# Designing a minibinder against the copper chaperone PCu(A)C

The surface covered by the binder on the copper chaperone PCu(A)C from Brevundimonas was built from β-strands and adjoining loops. It was rich in methionine, with charged residues among the nonpolar ones. The binder was a 64-residue miniprotein.

Target sequence: MKEAIEMQRLAVLPLITLVLAACGGGDSRPEGPAVVQAEDAWCRPTPNGVFVGGCYVTLVSSRDDRLVSVASPLSQVVEIHEMRMDGDMMRMNQLADGLPLPAGETVQMRPGAEHLMLMTLSSALEDGQTVPLTLTFEHAAQVTVEAQVRQPDETAAEHRNH

Starting binder sequence: EEEEEEEEKEIQYAEYLYESFKDELKDEDSIVIVIVYKKNGEVYLIFKSDKGERKFVFPDPFSQ

Computed backbone of the complex, before any changes:
Amino acid sequence: MKEAIEMQRLAVLPLITLVLAACGGGDSRPEGPAVVQAEDAWCRPTPNGVFVGGCYVTLVSSRDDRLVSVASPLSQVVEIHEMRMDGDMMRMNQLADGLPLPAGETVQMRPGAEHLMLMTLSSALEDGQTVPLTLTFEHAAQVTVEAQVRQPDETAAEHRNH
Amino acid sequence: EEEEEEEEKEIQYAEYLYESFKDELKDEDSIVIVIVYKKNGEVYLIFKSDKGERKFVFPDPFSQ
């Protein structure tokens, strides 16, 4: 049964949090510089020249940190947003103070949760392109990732093509 | 001409919101009604499907 194989994302987390054994300090995780790993970066295609795009990335920080801002050459304005319940509605709010990254915890962006909005796209996001995203953190060094432009359902589409 | 371009941007923003948030209902491909409207400087997106109703509220980037 191949469905159990999808637990392999958990194995990646141990590799990330399993920074090499400490050289003997107390709790070894706090030693060393803050490092953020960014995985599974992707953006939705923008059909017909839409000027707003959505992008998503999964972040894991070795230390408590915060994603302060995001930049891309494809948009002058990139905002970090969240969704919160407000009565029976989901309300989108901008995270003006950035997105907290608790040490060792996986922070996964998605449309119904935290996400990035490229508010002033200079060109369409076409399937098969990559979007450079430069992530600025409070403590860690900047990280630049290449987000893949694709639909979130393409892996699920393989399952449905059965 | 500029006024017409602003209206086109509002429509494109609504389309972006629909495309981005329709995936919150992807297990229910039977969307019956989609409503997008503006009220009090906010944009509302409502999906009505066989499984119920999902409502979203966003800031209106064009309100000011």

All structures and outcomes described here were computed from models of the complex, and none was measured.

In the starting model, the binder's first helix lay across the target, while K55 and V57 of its third strand formed backbone hydrogen bonds with target M90 and M92. Each variant was compared with the parent sequence, meaning the best design at that point. All substitutions were in the binder.

## Y16F/K55M

Helix residue Y16 packed against target V52, G53, G54 and M117. Strand residue K55 touched target M89 and, besides its backbone bond, formed a salt bridge with target D88. The variant ranked about level with the parent sequence and was not adopted.

F16 kept the same packing partners, and M55 lost only the salt bridge. In this pose, neither the tyrosine hydroxyl nor that charge pair appeared essential.

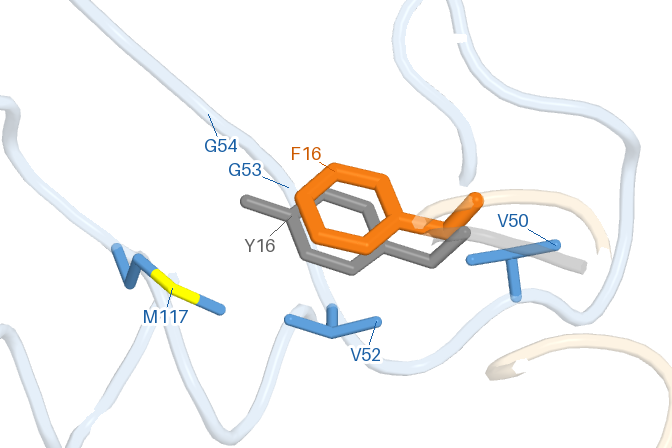
Y16F near target V52, G53, G54 and M117, with the old side chain gray, the new one orange and target residues blue. Dashes in these pictures mark polar contacts in a single prediction; some don't hold up in repeat predictions, and the text doesn't count them.

## Q12H/Y13R

Both helix residues made only marginal contact, Q12 with target residues 48–51 and Y13 with target F51, V52, M92 and M117. The variant ranked much higher and became the parent sequence.

The binder shifted on the target. H12 packed against target F51, V52 and M119 and hydrogen-bonded to the backbone of target T120. R13 formed a salt bridge with target E79 and lay against target M92 and M117. Binder Y16 gained hydrogen bonds to target Y56, H115 and the P111 backbone, although a few contacts were lost, including the bond from binder E24 to target G112.

Histidine and arginine both combine a packing surface with polar groups, which probably suited this mixed patch. Their individual contributions could not be separated.

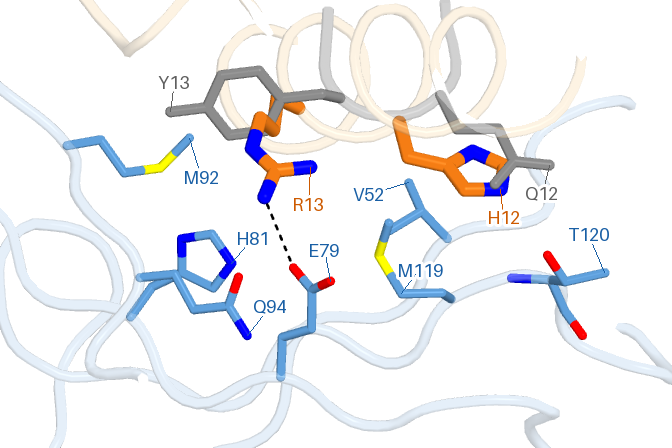
Q12H and Y13R near target V52, E79, M92, M119 and T120, with the old binder superimposed on the new pose.

## E1S/E19L

The terminal E1 had no stable target contact, and helix residue E19 rested on target P47. The pair was predicted to improve binding and was carried forward.

S1 remained free of the target, while L19 packed on both target P47 and V50. Binder E8 also gained a hydrogen bond to target T120. Leucine plausibly matched the nonpolar loop residues better than a carboxylate, although E19L was not tested alone.

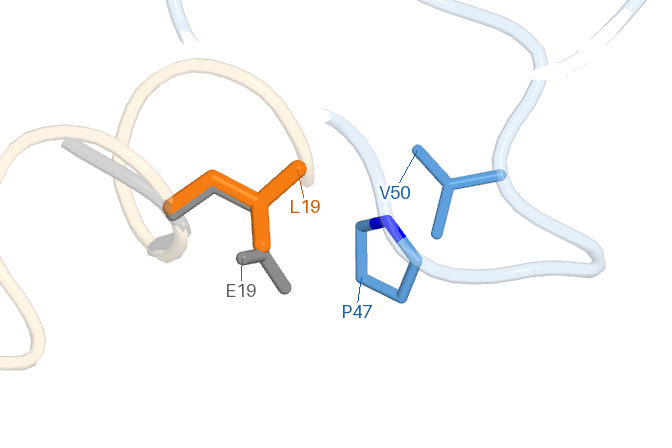
E19L beside target P47 and V50.

## S30A/I33E

Neither loop residue S30 nor I33, in the first strand, touched the target consistently. The calculation strongly disfavored the variant, and the parent sequence was kept.

No reliable binding pose emerged. Interface contacts did not explain this, but replacing a strand isoleucine with a charged residue may have destabilized the binder's fold.

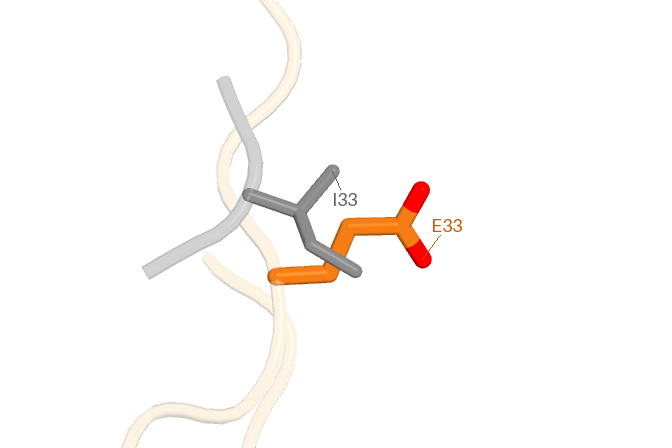
I33E superimposed on the parent pose, with no target residue close enough to be drawn.

## E8V/L17R

In the helix, E8 hydrogen-bonded to target T120, and L17 packed on target M83 and M92. This variant ranked far lower and was discarded.

Its placement on the target was uncertain. Valine cannot make the side-chain hydrogen bond, and arginine would bring a charge between two methionines, so either could have been responsible.

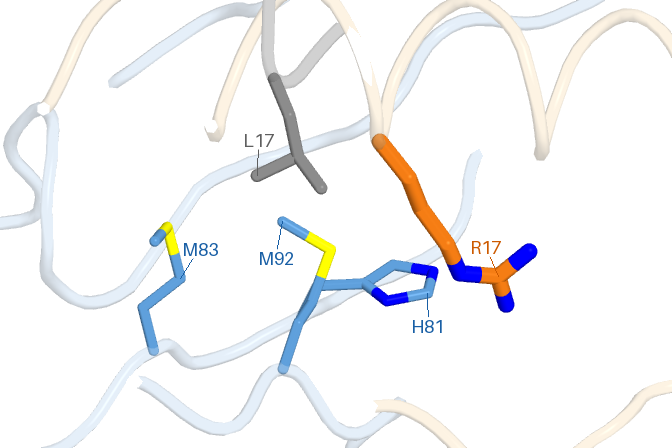
L17R near target H81, M83 and M92.

## E15Q/V36L

Helix residue E15 grazed target V50, F51 and V52, while V36 in the first strand had no lasting target contact. The substitutions were predicted to impair binding and were not kept.

Q15 and L36 behaved much like the residues they replaced, although binder Y16 lost its hydrogen bond to target H115. These small differences offered no clear explanation.

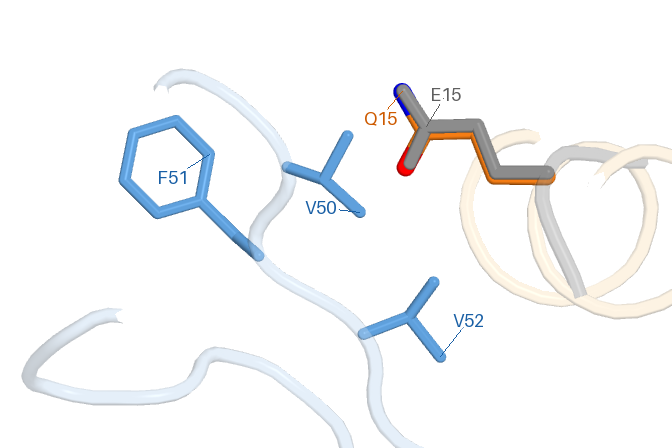
E15Q beside target V50, F51 and V52.

## E10I/S20M

Within the helix, E10 made no regular target contact, and S20 only brushed target R44, Y56 and P111. The calculation disfavored the pair, leaving the parent sequence in place.

I10 made no stable contact either. M20 packed on target R44 and P111, but binder Y16 lost its bond to the target P111 backbone. The added packing evidently did not offset the costs of the pair.

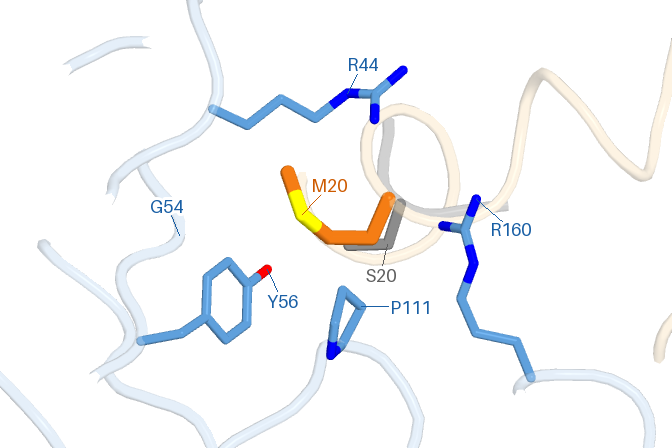
S20M near target R44, Y56 and P111.

## E15Q/S20M

This variant combined the substitutions at E15 and S20, both in light contact with the target. Its rank was essentially unchanged, and it was not adopted.

Q15 stayed peripheral, while M20 packed on target M83, P111 and G112. Gains elsewhere, including a salt bridge from binder D23 to target R44, came with losses, including the bond from binder Y16 to target H115. The result suggested that V36L and E10I had contributed to the two preceding declines, although neither was isolated.

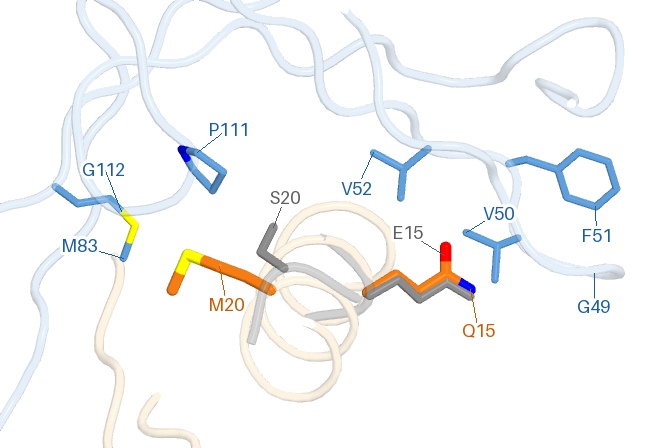
E15Q and S20M near target V50, F51, V52, M83, P111 and G112.

## L17I/Y44L

L17 lay against target M83 and M92, and Y44 in the second strand packed on target M89. The pair was predicted to impair binding severely and was rejected.

I17 retained only target M92, and L44 scarcely reached target M89. Binder K9 gained a salt bridge to target E79, while binder E8 lost its bond to target T120. Both replacements were hydrophobic, so side-chain shape and reach probably mattered for packing against these methionines.

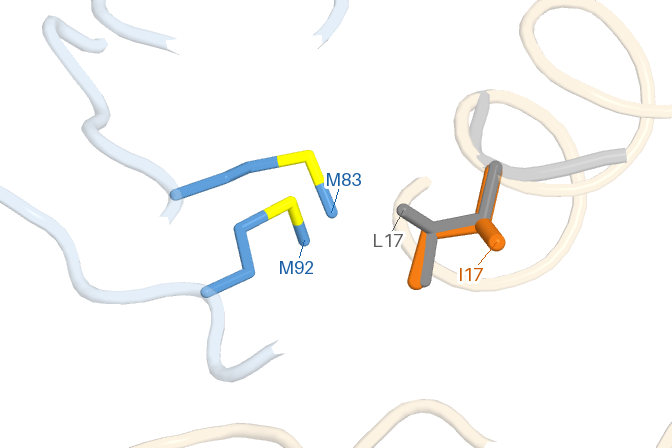
L17I beside target M83 and M92.

## Y16R/F21K

Y16 packed on target G54, H115 and M117 and hydrogen-bonded to target Y56, H115 and P111. Further along the helix, F21 touched target M90 and G112. The variant ranked much lower and was set aside.

The complex could not be modelled with confidence. Exchanging two rings for flexible, charged chains probably removed much of the helix's packing surface.

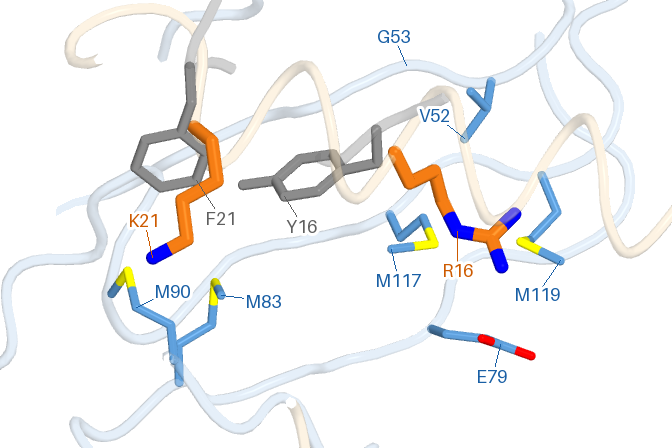
Y16R and F21K superimposed on the parent pose, near target V52, E79, M83, M90 and M117.

## Y16F/E42S

Y16 used its hydroxyl in the hydrogen bonds just described, and E42 in the second strand formed a salt bridge with target R91. The calculation strongly disfavored this pair, and it was dropped.

No dependable pose was found. Y16F had been tolerated in the first variant, but that was before the tyrosine acquired its hydrogen bonds. The hydroxyl may have become important in the shifted pose, or the cost may have come from E42S.

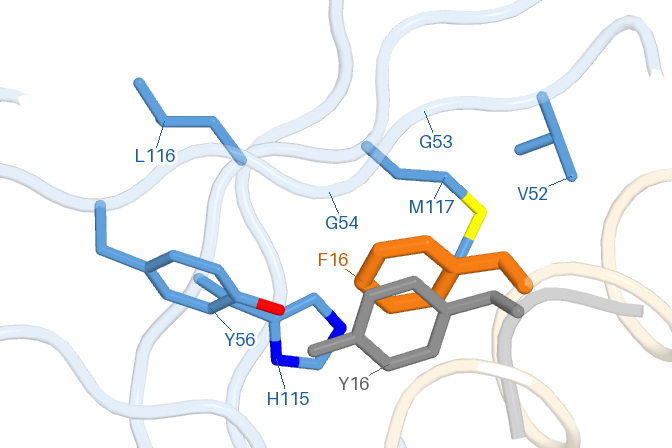
Y16F superimposed on the parent pose, near target G54, Y56, H115 and M117.

## F21M/F56R

F21 contacted target M90 and G112, while F56 in the third strand packed on target M83 and M90. A large impairment of binding was predicted, so the parent sequence stood.

The binder's position was poorly defined. Both rings had met the same target methionine, and removing them together may have dismantled a hydrophobic cluster joining helix, strand and target.

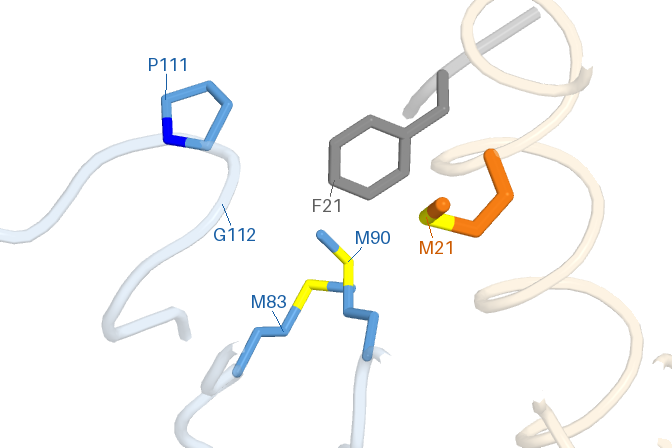
F21M near target M83, M90, P111 and G112.

## K9F/E42D

Helix residue K9 packed on target M119, and E42 paired with target R91. The variant ranked far below the parent sequence and was not retained.

The model gave no trustworthy arrangement. Aspartate keeps the charge but may have been too short for the salt bridge; alternatively, a rigid ring may not have fitted where lysine had lain.

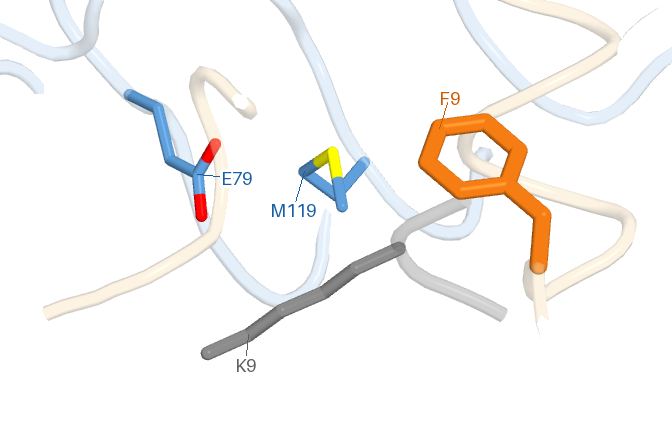
K9F superimposed on the parent pose, near target E79 and M119.

## L17A/F56N

L17 and F56 shared target M83 and also touched target M92 and M90, respectively. These substitutions were heavily disfavored by the calculation and were discarded.

A convincing pose was lacking. Small alanine and polar asparagine would probably have left the methionines poorly covered.

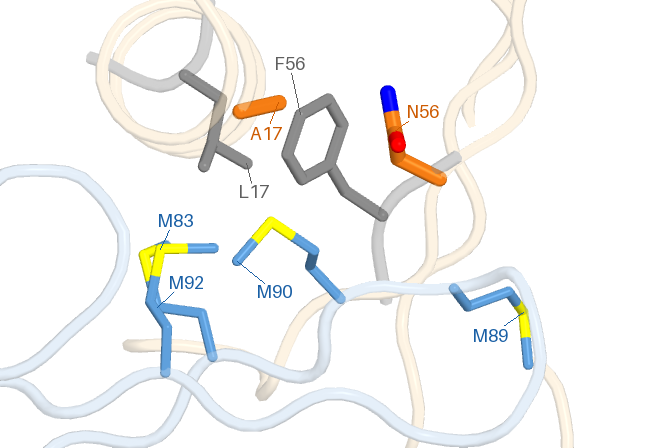
L17A and F56N superimposed on the parent pose, near target M83, M89, M90 and M92.

## E15K/Y44F

E15 lay at the fringe of target V50, F51 and V52, and Y44 rested on target M89. The variant ranked much lower and was rejected.

The prediction did not settle on a binding mode. The parent's contacts did not explain why, since E15 was peripheral and phenylalanine preserved the ring at position 44.

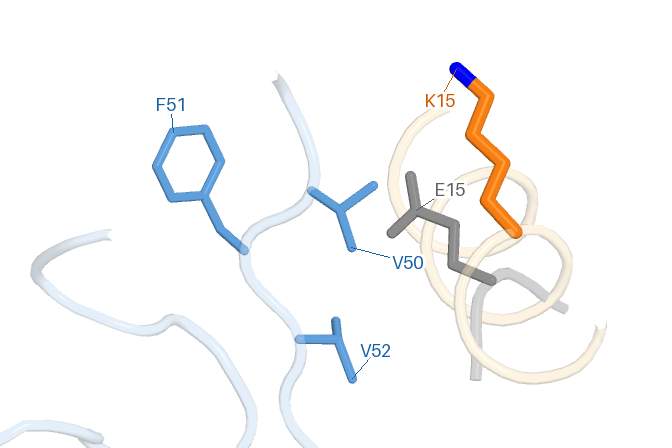
E15K beside target V50, F51 and V52.

## F21I/F58R

F21 packed on target M90 and G112, and F58 in the third strand on target M92. The pair was predicted to weaken binding greatly and was not carried forward.

No pose could be assigned reliably. The loss of two aromatic faces, with a charge introduced beside methionine, was a plausible cause.

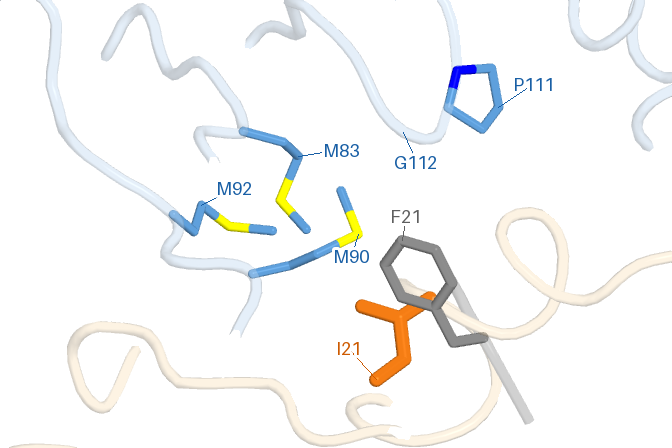
F21I near target M83, M90, M92, P111 and G112.

## L17E/E24K

L17 contacted target M83 and M92, while E24, late in the helix, lay against target H159. The calculation placed this variant far lower, and the parent sequence remained.

The modelled association was unreliable. A carboxylate would be poorly solvated between methionines, consistent with the other losses involving position 17, but the charge reversal at position 24 may also have contributed.

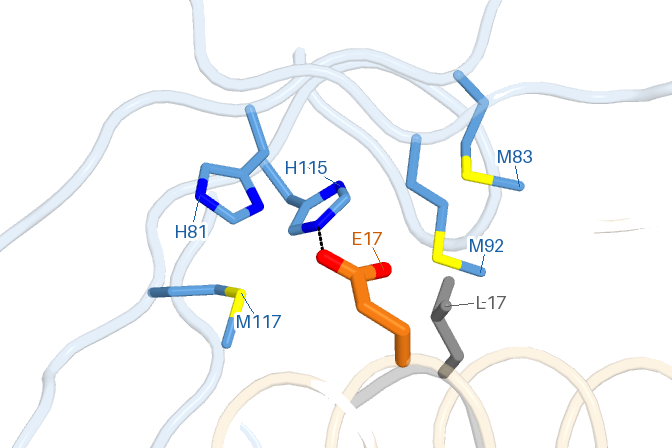
L17E near target H81, M83, M92 and M117.

## R13G/E24R

R13 formed its salt bridge with target E79 and packed on target M92 and M117; E24 touched target H159. Binding was predicted to be much poorer, and the variant was dropped.

The binder found no well-supported position. Glycine removes all of arginine's side-chain contacts and tends to destabilize helices, which may have sufficed regardless of E24R.

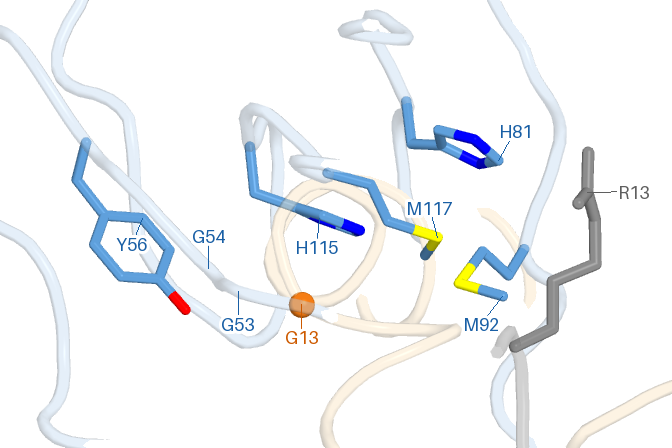
R13G superimposed on the parent pose, near target H81, M92, H115 and M117.

## Y16T/Y44I

Y16 supplied packing and hydrogen bonds around target H115, and Y44 covered target M89. The variant ranked far lower and was not adopted.

Its pose was again uncertain. Threonine has a hydroxyl but probably could not reach tyrosine's partners, and isoleucine lacks the broad ring that had met target M89.

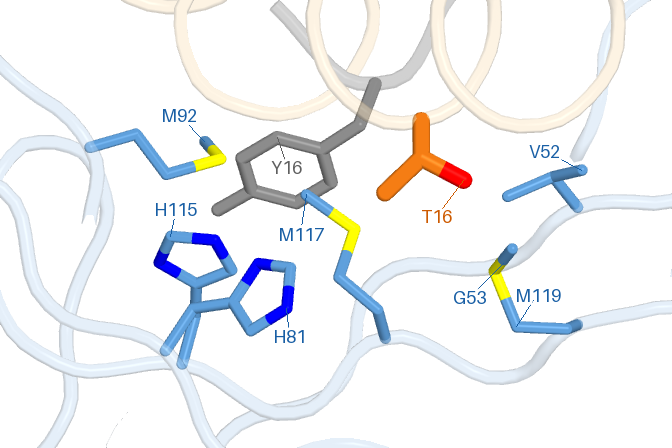
Y16T near target V52, G53, H115 and M117.

## The resulting design and the target's preferences

The best design carried E1S/Q12H/Y13R/E19L. It ranked much higher than the starting binder and had a confidently predicted interface.

Final binder sequence: SEEEEEEEKEIHRAEYLYLSFKDELKDEDSIVIVIVYKKNGEVYLIFKSDKGERKFVFPDPFSQ

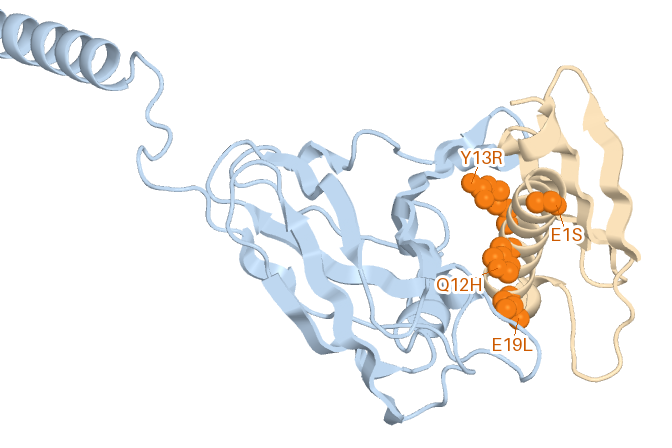
The final complex, with the target pale blue, the binder pale orange and side chains that differ from the start as orange spheres.

The predictions favored helix side chains that both packed and made polar contacts: histidine at binder position 12 by target F51, M119 and T120, arginine at 13 by target E79, and tyrosine at 16 by target Y56, P111 and H115. Leucine at 19 suited target P47 and V50.

Against target M83, M89, M90 and M92, the favored design presented leucine at 17 and aromatic rings at 21, 44, 56 and 58. Its third strand paired with the target backbone through K55 and V57, and its E42 bridged to target R91.

The calculations argued against shrinking these side chains, placing charges against the methionines or charging the binder's strand residue I33, and extra bulk at position 20 brought no predicted gain. Because substitutions were made in pairs, these preferences were better supported as a pattern than at any single position.